Scientist: A glycine lies within a helix at this site, leaving a patch with no side chain. The target is a PepSY domain-containing protein from Rhodospirillales, and the binder is a nanobody.

The target sequence is: MRHLSSLALGLATLLAAGSAFASDDLCTGTGPTKTEAEVRALYEGQGYKIRKFETDDGCYEIKGTDAAGKKVEVYINPWTGEAVKTKTYN

The starting nanobody is: EVQLVESGGGLVQAGGSLRLFCAASGFTVSNYIMAWLRQAPGKRREWVALIIQNGKTYYADSVKDRFTISRDNAKNTVSLQMNSLKPEDTAIYFCARVVGVTYDLWGQGTQVTVSS

The predicted pose of the binder on its target:
């Protein structure tokens, strides 16, 4: 499948980066994804403080602190909004 | 026993305003993330607005600055003020409760129709 970012515009926010080459993406799914705005709301609503929001390996990734104030990197499935991997730092 | 009931939908002219209400029973709205979503004909349900426990609000880009979500803790309700309505706002509007990242309780929906 070709990368159709410019056609799937919702402008800038629908960066469903299709497979460029490798098929080892951490997150996969079908259909429309949740937008960055919705995902921010869901995670900030649980007490996360998001300093950086990225898209990588088919996932959204947030960097910041969790509700307890611990430094975290959270990999989020864009289709479900569920965390698939969390790295916690001291 | 837990339940959400939306009201306030109807027919309104483009450029007009409408206020939706969501009454909760069986739980306290201020203890949860509460949201409004909508489903237009032939489209998937999409998130519109969300209010978290501390009262902070979040909006989809398509409704930002036109819609306002609010909460009345005394009445145990959530509402959505919709201003500057456009035909593309035509949809069934749903109130929902969020647990984690899941919308786990839904109302029946209320129809909003915006005529040009």
């Amino acid at each position: 499948m070709r990368h159709l970012s410019s056609l799937a515009l919702g402008l800038a926010t629908l960066l469903a980066a299709g497979s460029a080459f490798a098929s080892d993406d951490l997150c996969t799914g079908t259909g429309p994804t949740k937008t960055e705005a919705e995902v921010r709301a869901l995670y900030e609503g649980q007490g996360y403080k998001i300093r950086k929001f990225e898209t990588d390996d088919g996932c959204y990734e947030i960097k910041g602190t969790d509700a307890a104030g611990k430094k975290v990197e959270v990999y989020i499935n864009p289709w479900t909004g569920e965390a698939v991997k969390t790295k916690t730092y001291n | 026993e837990v339940q959400l009931v939306e009201s306030g939908g109807g027919l309104v002219q483009a450029g007009g305003s409408l206020r939706l209400f969501c009454a909760a029973s069986g739980f306290t709205v201020s203890n949860y993330i509460m949201a409004w979503l909508r489903q237009a004909p032939g489209k998937r349900r999409e998130w519109v607005a969300l209010i978290i426990q501390n009262g902070k609000t979040y909006y989809a880009d398509s409704v930002k600055d036109r819609f306002t979500i609010s909460r009345d803790n005394a009445k145990n309700t959530v509402s959505l003020q919709m201003n500057s309505l456009k035909p593309e706002d035509t949809a069934i509007y749903f109130c929902a409760r969020v647990v984690g990242v899941t919308y786990d309780l839904w109302g029946q929906g209320t129809q909003v129709t915006v005529s040009s």

How do they meet?

Colleague: All the structures and binding changes here come from computation, with no measurement to confirm them. Numbering is sequential along each chain, rather than by an antibody scheme. That glycine is target Gly45, covered by Ile33 of the binder's CDR1 and Ile52 of CDR2. Also in CDR2, Leu50 and Tyr58 rest on target Ala41, while Tyr58 and Lys56 engage target Glu44. In CDR3, Val98 and Val101 meet target Leu42, and Tyr103 hydrogen-bonds to target Glu38. The framework sets Trp47 against target Ala37 and Glu38, and Arg44 against target Pro32. Each candidate is built on the best design so far, the template.

Scientist: What does p.Gln53Tyr/p.Lys56His/p.Tyr103Trp do?

Colleague: It ranks lower, so the start remains the template. His56 loses the lysine's salt bridge to target Glu44, and Trp103 loses the hydrogen bond to target Glu38. Position 53 only grazes target Gly45 with either residue. Either lost polar interaction could account for the drop.

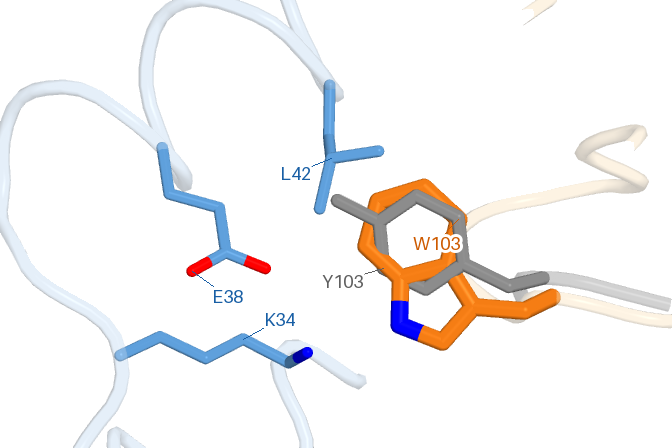
The p.Tyr103Trp substitution is shown with the old side chain in gray, the new in orange, and target Lys34, Glu38 and Leu42 in blue. Each close-up shows one of several predicted models, with close polar atoms joined by dashes; some don't hold up in repeat predictions, and the text doesn't count them.

Scientist: And p.Gly100Trp, in CDR3?

Colleague: It is predicted to be tolerated, ranking about level, and is not kept. Trp100 lies against target Gln46 and makes a backbone hydrogen bond to it, where glycine hardly made contact. Binder Leu50 and Thr102 gain contacts too, while Val101 leaves target Gly81. Extra contact need not mean a better design.

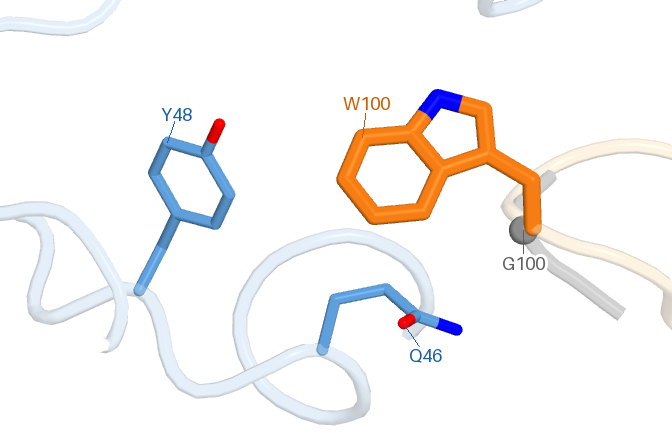
The p.Gly100Trp substitution appears beside target Gln46 and Tyr48.

Scientist: How does p.Tyr59Trp/p.Gly100Asn/p.Thr102Ile fare?

Colleague: It comes out ahead in the prediction and becomes the template. In CDR3, Ile102 settles against target Glu82, where threonine had no stable contact. Asn100 just brushes target Gln46, and Trp59 in CDR2 has no lasting hold on the target. Binder Leu50 also reaches target Leu42, as Val101 leaves target Gly81. The added packing may matter, but no single substitution can take the credit.

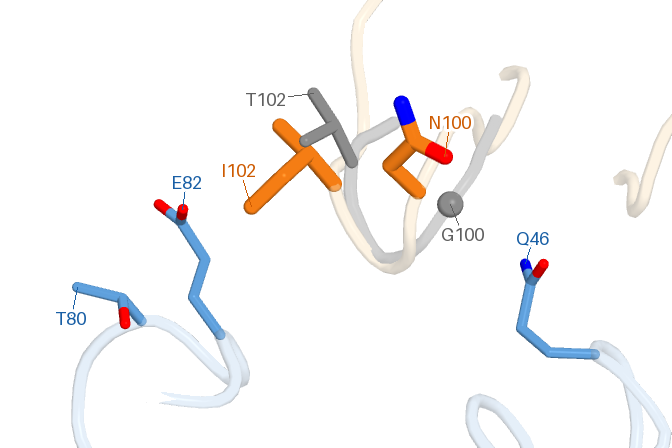
The p.Gly100Asn/p.Thr102Ile substitutions are drawn with target Gln46, Thr80 and Glu82.

Scientist: What about p.Ile33Val/p.Val98Leu/p.Ile102Val?

Colleague: The calculation strongly disfavors it. Val33 still covers target Gly45 and Leu98 still meets target Leu42, but the shorter Val102 scarcely reaches target Glu82, and binder Leu50 slips off target Leu42. These swaps all preserve hydrophobic character, which suggests that shape matters here too.

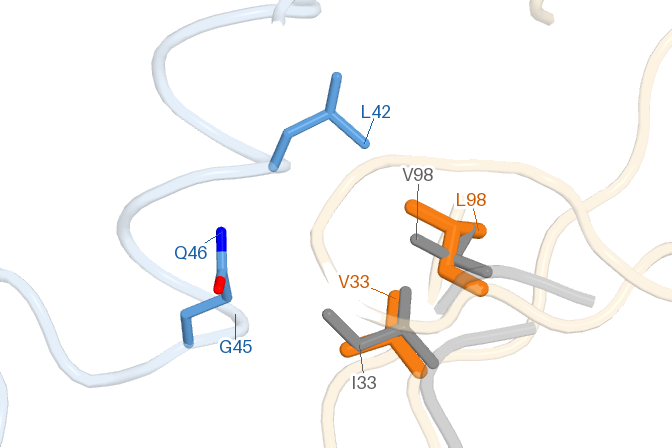
Target Leu42, Gly45 and Gln46 accompany p.Ile33Val/p.Val98Leu.

Scientist: Where does p.Tyr58Arg/p.Ile102Leu/p.Tyr103Ala land?

Colleague: Far behind the template in the prediction. No reliable bound arrangement emerges, so its contacts are unknown. It removes the tyrosines that packed against and hydrogen-bonded to target Glu44 and Glu38, a plausible cause, though the residue facing target Glu82 changes as well.

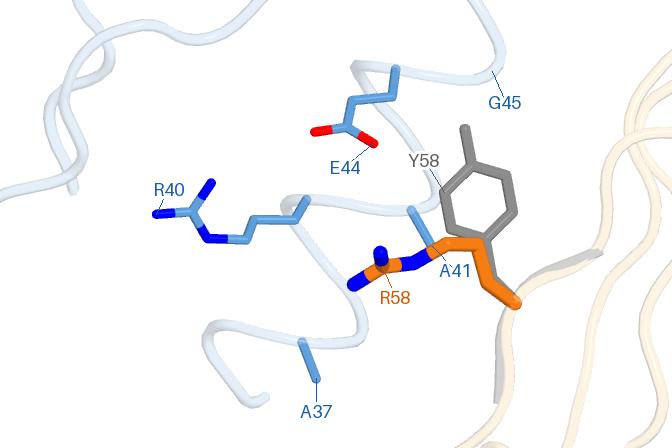
The p.Tyr58Arg substitution is overlaid on the earlier design's pose, near target Ala41, Glu44 and Gly45.

Scientist: And p.Ile52Leu/p.Tyr58Arg/p.Ile102Gly?

Colleague: That is expected to hurt. Leu52 stays on target Gly45, and Arg58 keeps target Ala41 while forming a salt bridge to target Glu44. Gly102 gives up target Glu82, although Asn100 gains a backbone hydrogen bond to target Gln46. The new polar interactions apparently cannot make up for the packing that is lost.

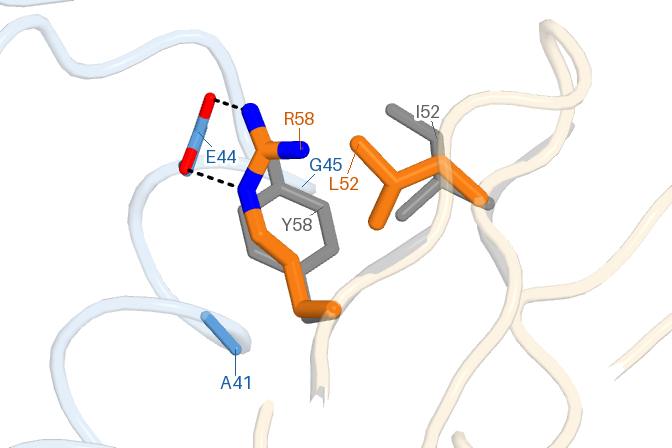
The p.Ile52Leu/p.Tyr58Arg substitutions face target Ala41, Glu44 and Gly45, with the old binder overlaid on the new pose.

Scientist: What happens with p.Leu50Gln/p.Tyr58Trp/p.Asn100Val?

Colleague: It is predicted to be severely damaging, and the binder cannot be placed with confidence. In the template, Leu50 covers target Ala41 and Leu42, a nonpolar patch that probably suits glutamine poorly. The effects of Trp58 and Val100 cannot be separated from that.

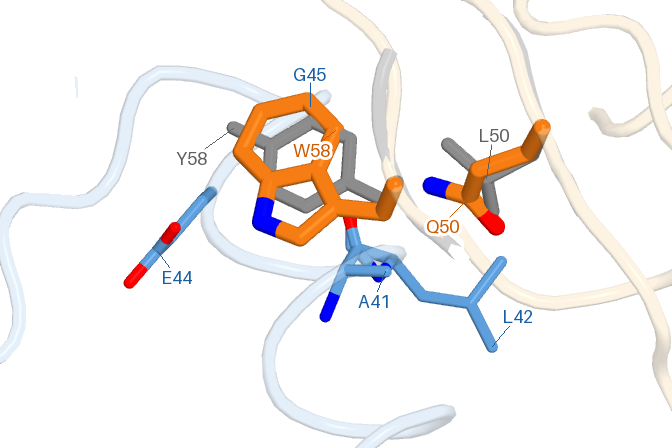
The p.Leu50Gln/p.Tyr58Trp substitutions are laid onto the earlier design's pose, with target Ala41, Leu42, Glu44 and Gly45.

Scientist: How about p.Val98Pro/p.Val101Gly/p.Tyr103His?

Colleague: It ranks much lower, again without a trustworthy pose. The template's Val98 touches target Leu42, Val101 fits against target Leu42, Tyr43 and Gln46, and Tyr103 bonds to target Glu38. Proline constrains the backbone, glycine removes a side chain and histidine shortens the reach, so any of them might unsettle CDR3.

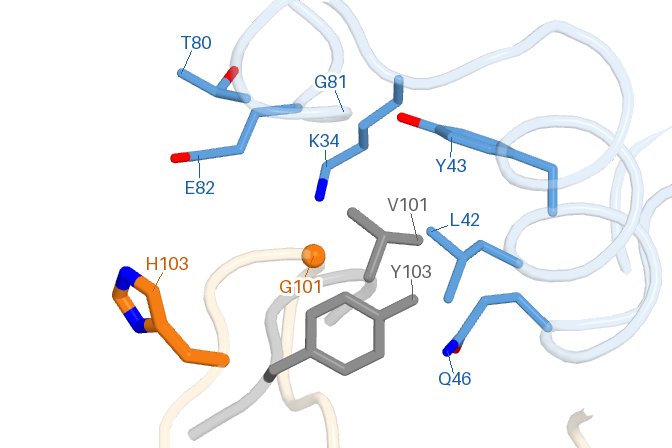
The p.Val101Gly/p.Tyr103His substitutions are laid onto the earlier design's pose, near target Lys34, Leu42, Tyr43, Gln46 and Glu82.

Scientist: What does p.Ile52Ser do alone?

Colleague: It is favored by the calculation and joins the template. Serine still sits on target Gly45. Binder Tyr58 now reaches that glycine too, while losing its hydrogen bond to target Glu44, and Ile33 gains target Gln46. A small side chain may let its neighbors draw closer to this bare stretch of helix.

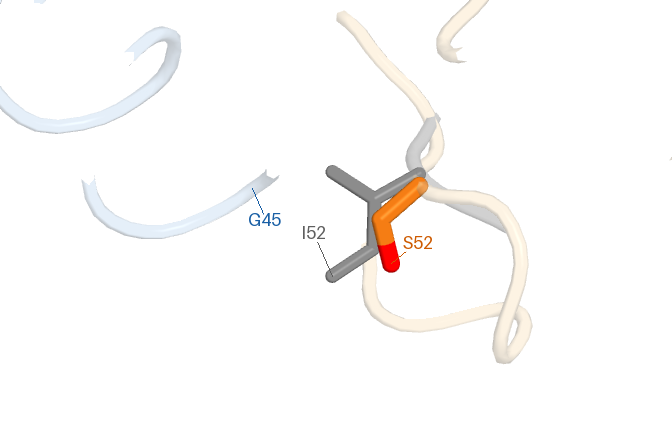
The p.Ile52Ser substitution is shown opposite target Gly45.

Scientist: And p.Val98Leu by itself?

Colleague: It ranks lower, so valine stays. Leucine also contacts target Leu42, but binder Tyr103 loses its own packing there, and a new backbone hydrogen bond from Asn100 to target Gln46 does not rescue the candidate. The longer side chain may crowd a shared surface.

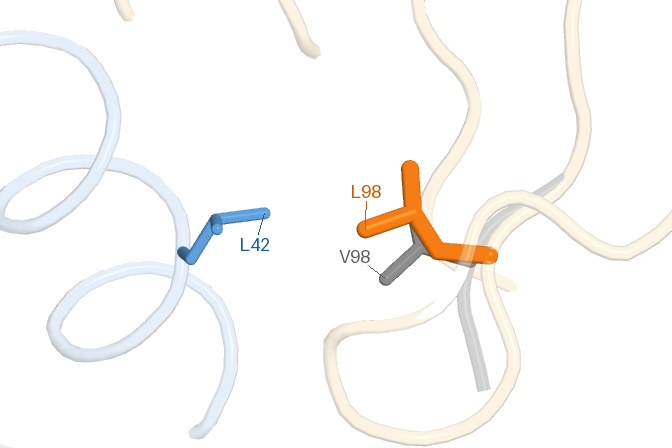
The p.Val98Leu substitution appears next to target Leu42.

Scientist: What is the result for p.Tyr103Ser?

Colleague: It is expected to hurt badly. Tyrosine lays its ring on target Leu42 and hydrogen-bonds to target Glu38, whereas serine makes no persistent contact. Elsewhere, Ile33 loses target Gln46 and Val101 regains target Gly81. A hydroxyl seems of little use without the ring to carry it across.

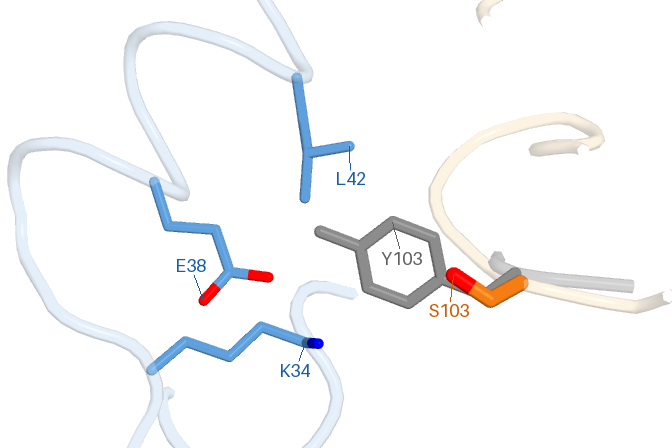
Target Lys34, Glu38 and Leu42 are drawn around p.Tyr103Ser.

Scientist: How does p.Leu50Ala/p.Tyr58Met/p.Asn100Gly compare?

Colleague: It comes out far behind in the prediction. Ala50 loses target Leu42 and only skims target Ala41. Met58 runs along target Arg40, Ala41 and Glu44 but misses Gly45, while Gly100 makes a backbone hydrogen bond to target Gln46. Thinner coverage of the helix is a likely cost, though the substitutions are not isolated.

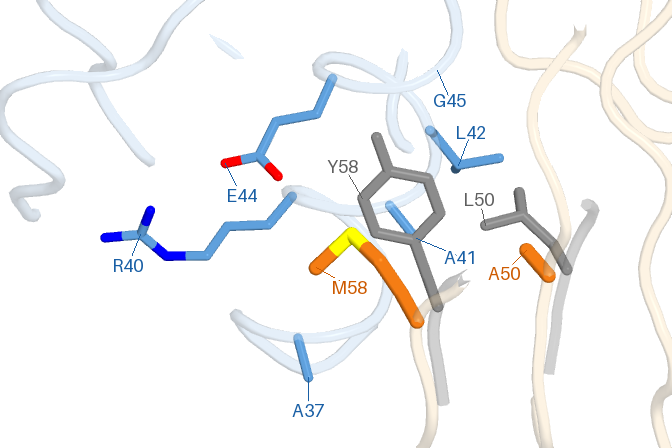
The p.Leu50Ala/p.Tyr58Met substitutions are shown with target Arg40, Ala41, Leu42, Glu44 and Gly45.

Scientist: And p.Tyr103Val?

Colleague: Heavily disfavored by the calculation, with no dependable pose. Valine is hydrophobic, but its side chain cannot hydrogen-bond to target Glu38 and is probably too short to replace the ring on target Leu42.

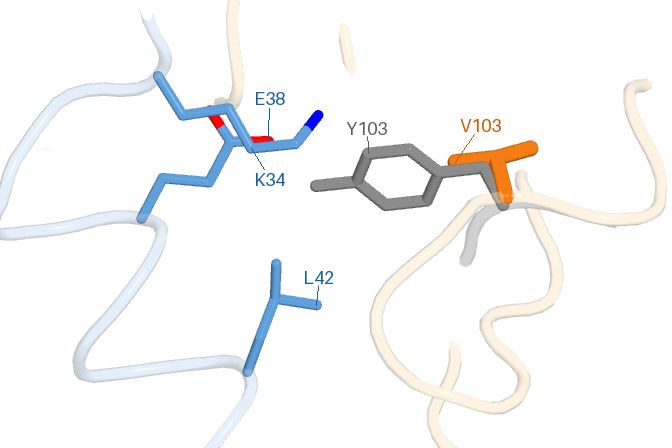
The p.Tyr103Val substitution is overlaid on the earlier design's pose, beside target Lys34, Glu38 and Leu42.

Scientist: What about p.Tyr58Asn?

Colleague: It is predicted to be damaging. Asparagine keeps target Ala41 and even hydrogen-bonds to target Glu44, but loses the ring's packing on target Glu44 and Gly45. Broad coverage appears to be worth more than that bond.

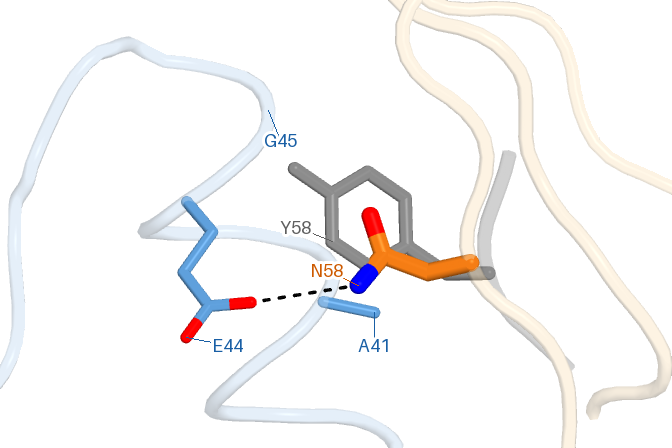
The p.Tyr58Asn substitution faces target Ala41, Glu44 and Gly45.

Scientist: And p.Tyr58Ser, at the same position?

Colleague: That also ranks below the template. Of the surface tyrosine covered, serine retains only target Ala41, which supports the same reading.

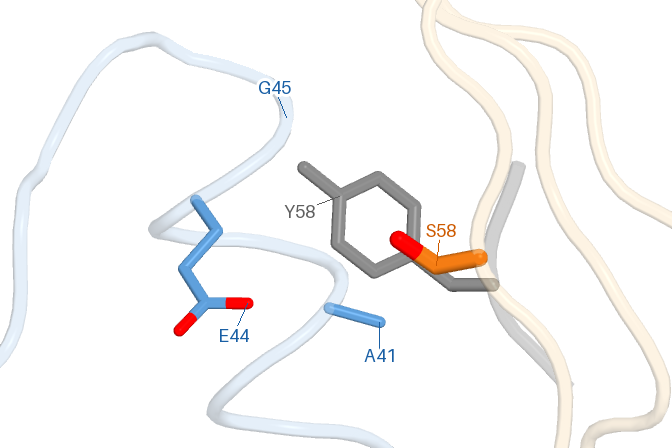
Target Ala41, Glu44 and Gly45 are shown with p.Tyr58Ser.

Scientist: How does p.Leu50Asn/p.Ser52Asp/p.Ile102Gln do?

Colleague: The calculation disfavors it. Gln102 keeps target Glu82 and adds a hydrogen bond to the backbone of target Thr80, while Val101 shifts from target Glu82 to Gln46. However, Asn50 loses target Leu42, and Asp52 almost parts from target Gly45. An amide and a charge may be costly to strip of water against that nonpolar surface.

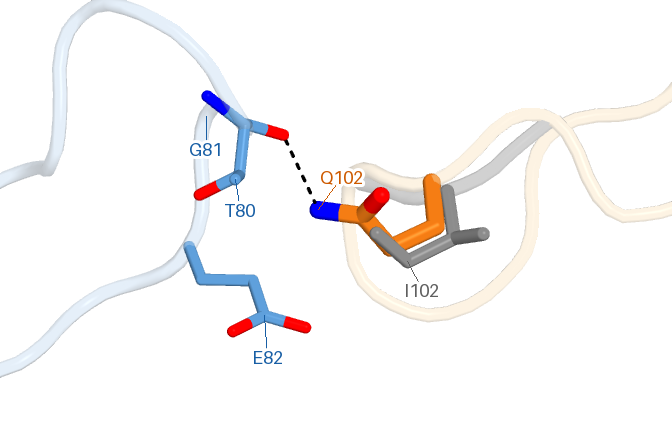
The p.Ile102Gln substitution is drawn with target Thr80, Gly81 and Glu82.

Scientist: What comes of p.Tyr58Lys/p.Asn100Leu/p.Val101Leu?

Colleague: It ranks far lower. Lys58 lies along target Ala41 and Glu44, forming a salt bridge with the latter, but leaves target Gly45. Leu100 finds no stable partner, and Leu101 keeps target Leu42 and Tyr43 while trading Glu82 for Gln46. Losing the ring may contribute, but the contacts do not explain so large a drop.

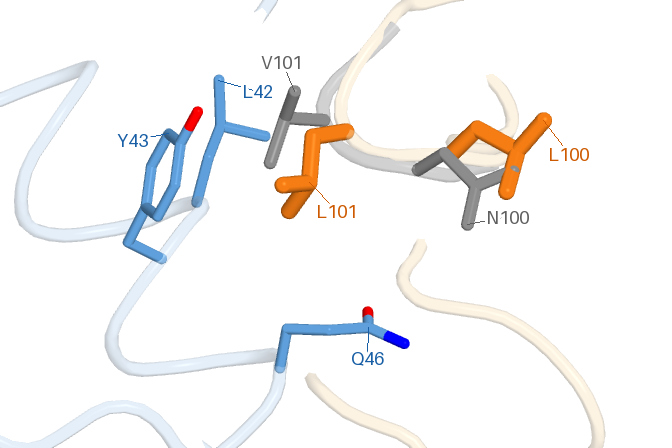
The p.Asn100Leu/p.Val101Leu substitutions appear near target Leu42, Tyr43 and Gln46, with the old binder overlaid on the new pose.

Scientist: And p.Ile33Gly/p.Tyr58Trp/p.Ile102Thr?

Colleague: It is predicted to be advantageous and becomes the template. Trp58 spans target Ala41, Glu44 and Gly45 as tyrosine did, and adds a hydrogen bond to that glutamate. Gly33 lets go of target Gly45 and Gln46, Thr102 keeps target Glu82, and Asn100 gains a backbone hydrogen bond to target Gln46. An indole offering both coverage and a hydrogen bond is a plausible contributor, though not an isolated one. Its earlier appearance in a much poorer candidate suggests that its neighbors matter.

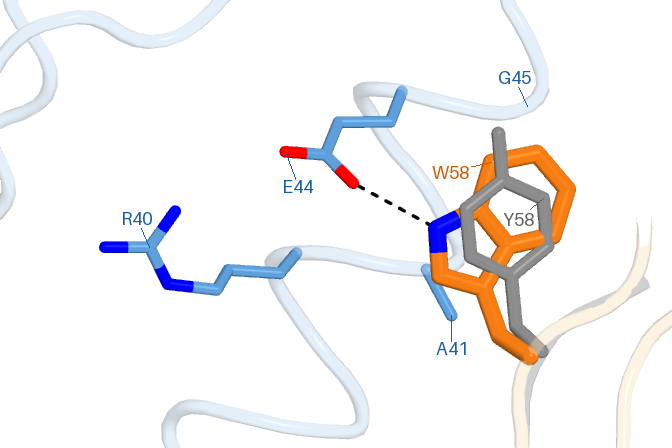
The p.Tyr58Trp substitution is shown against target Arg40, Ala41, Glu44 and Gly45.

Scientist: Which design is best overall?

Colleague: That one, which ranks far above the start and has a confidently predicted interface. It carries p.Ile33Gly/p.Ile52Ser/p.Tyr58Trp/p.Tyr59Trp/p.Gly100Asn, with position 102 back at its original threonine.

Its sequence is: EVQLVESGGGLVQAGGSLRLFCAASGFTVSNYGMAWLRQAPGKRREWVALISQNGKTWWADSVKDRFTISRDNAKNTVSLQMNSLKPEDTAIYFCARVVNVTYDLWGQGTQVTVSS

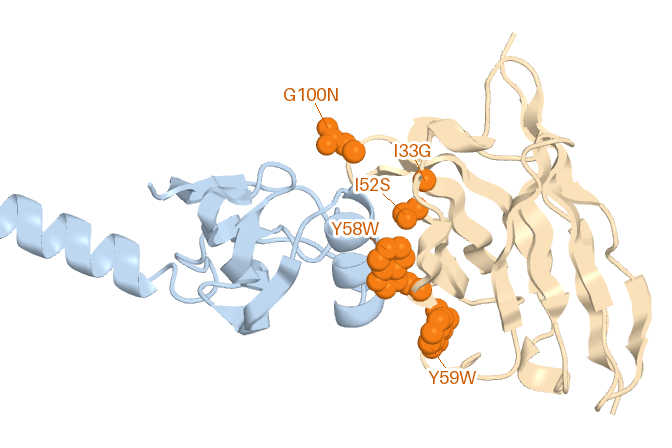
The whole final complex is shown with the target in pale blue, the binder in pale orange, and side chains that differ from the start as orange spheres.

Scientist: So what does this target want from a binder?

Colleague: The predictions favor close coverage of the helix around target Ala41, Leu42 and Gly45. The clearest evidence is for a broad aromatic at binder position 58, tyrosine at 103 to bridge target Glu38 and Leu42, small neutral serine at 52, and valine over leucine at 98. Leu50 and Val101 also look worth keeping as hydrophobic contacts, though they change only alongside other substitutions. Threonine or isoleucine at 102 can rest on target Glu82, and the framework contacts of Arg44 and Trp47 persist but are untested.

The predictions argue against shrinking either aromatic and, less directly, against small or polar residues at 50. They also caution against trading packing for a salt bridge or hydrogen bond: candidates with arginine, lysine or asparagine at 58 can make such a bond to target Glu44 and still rank lower.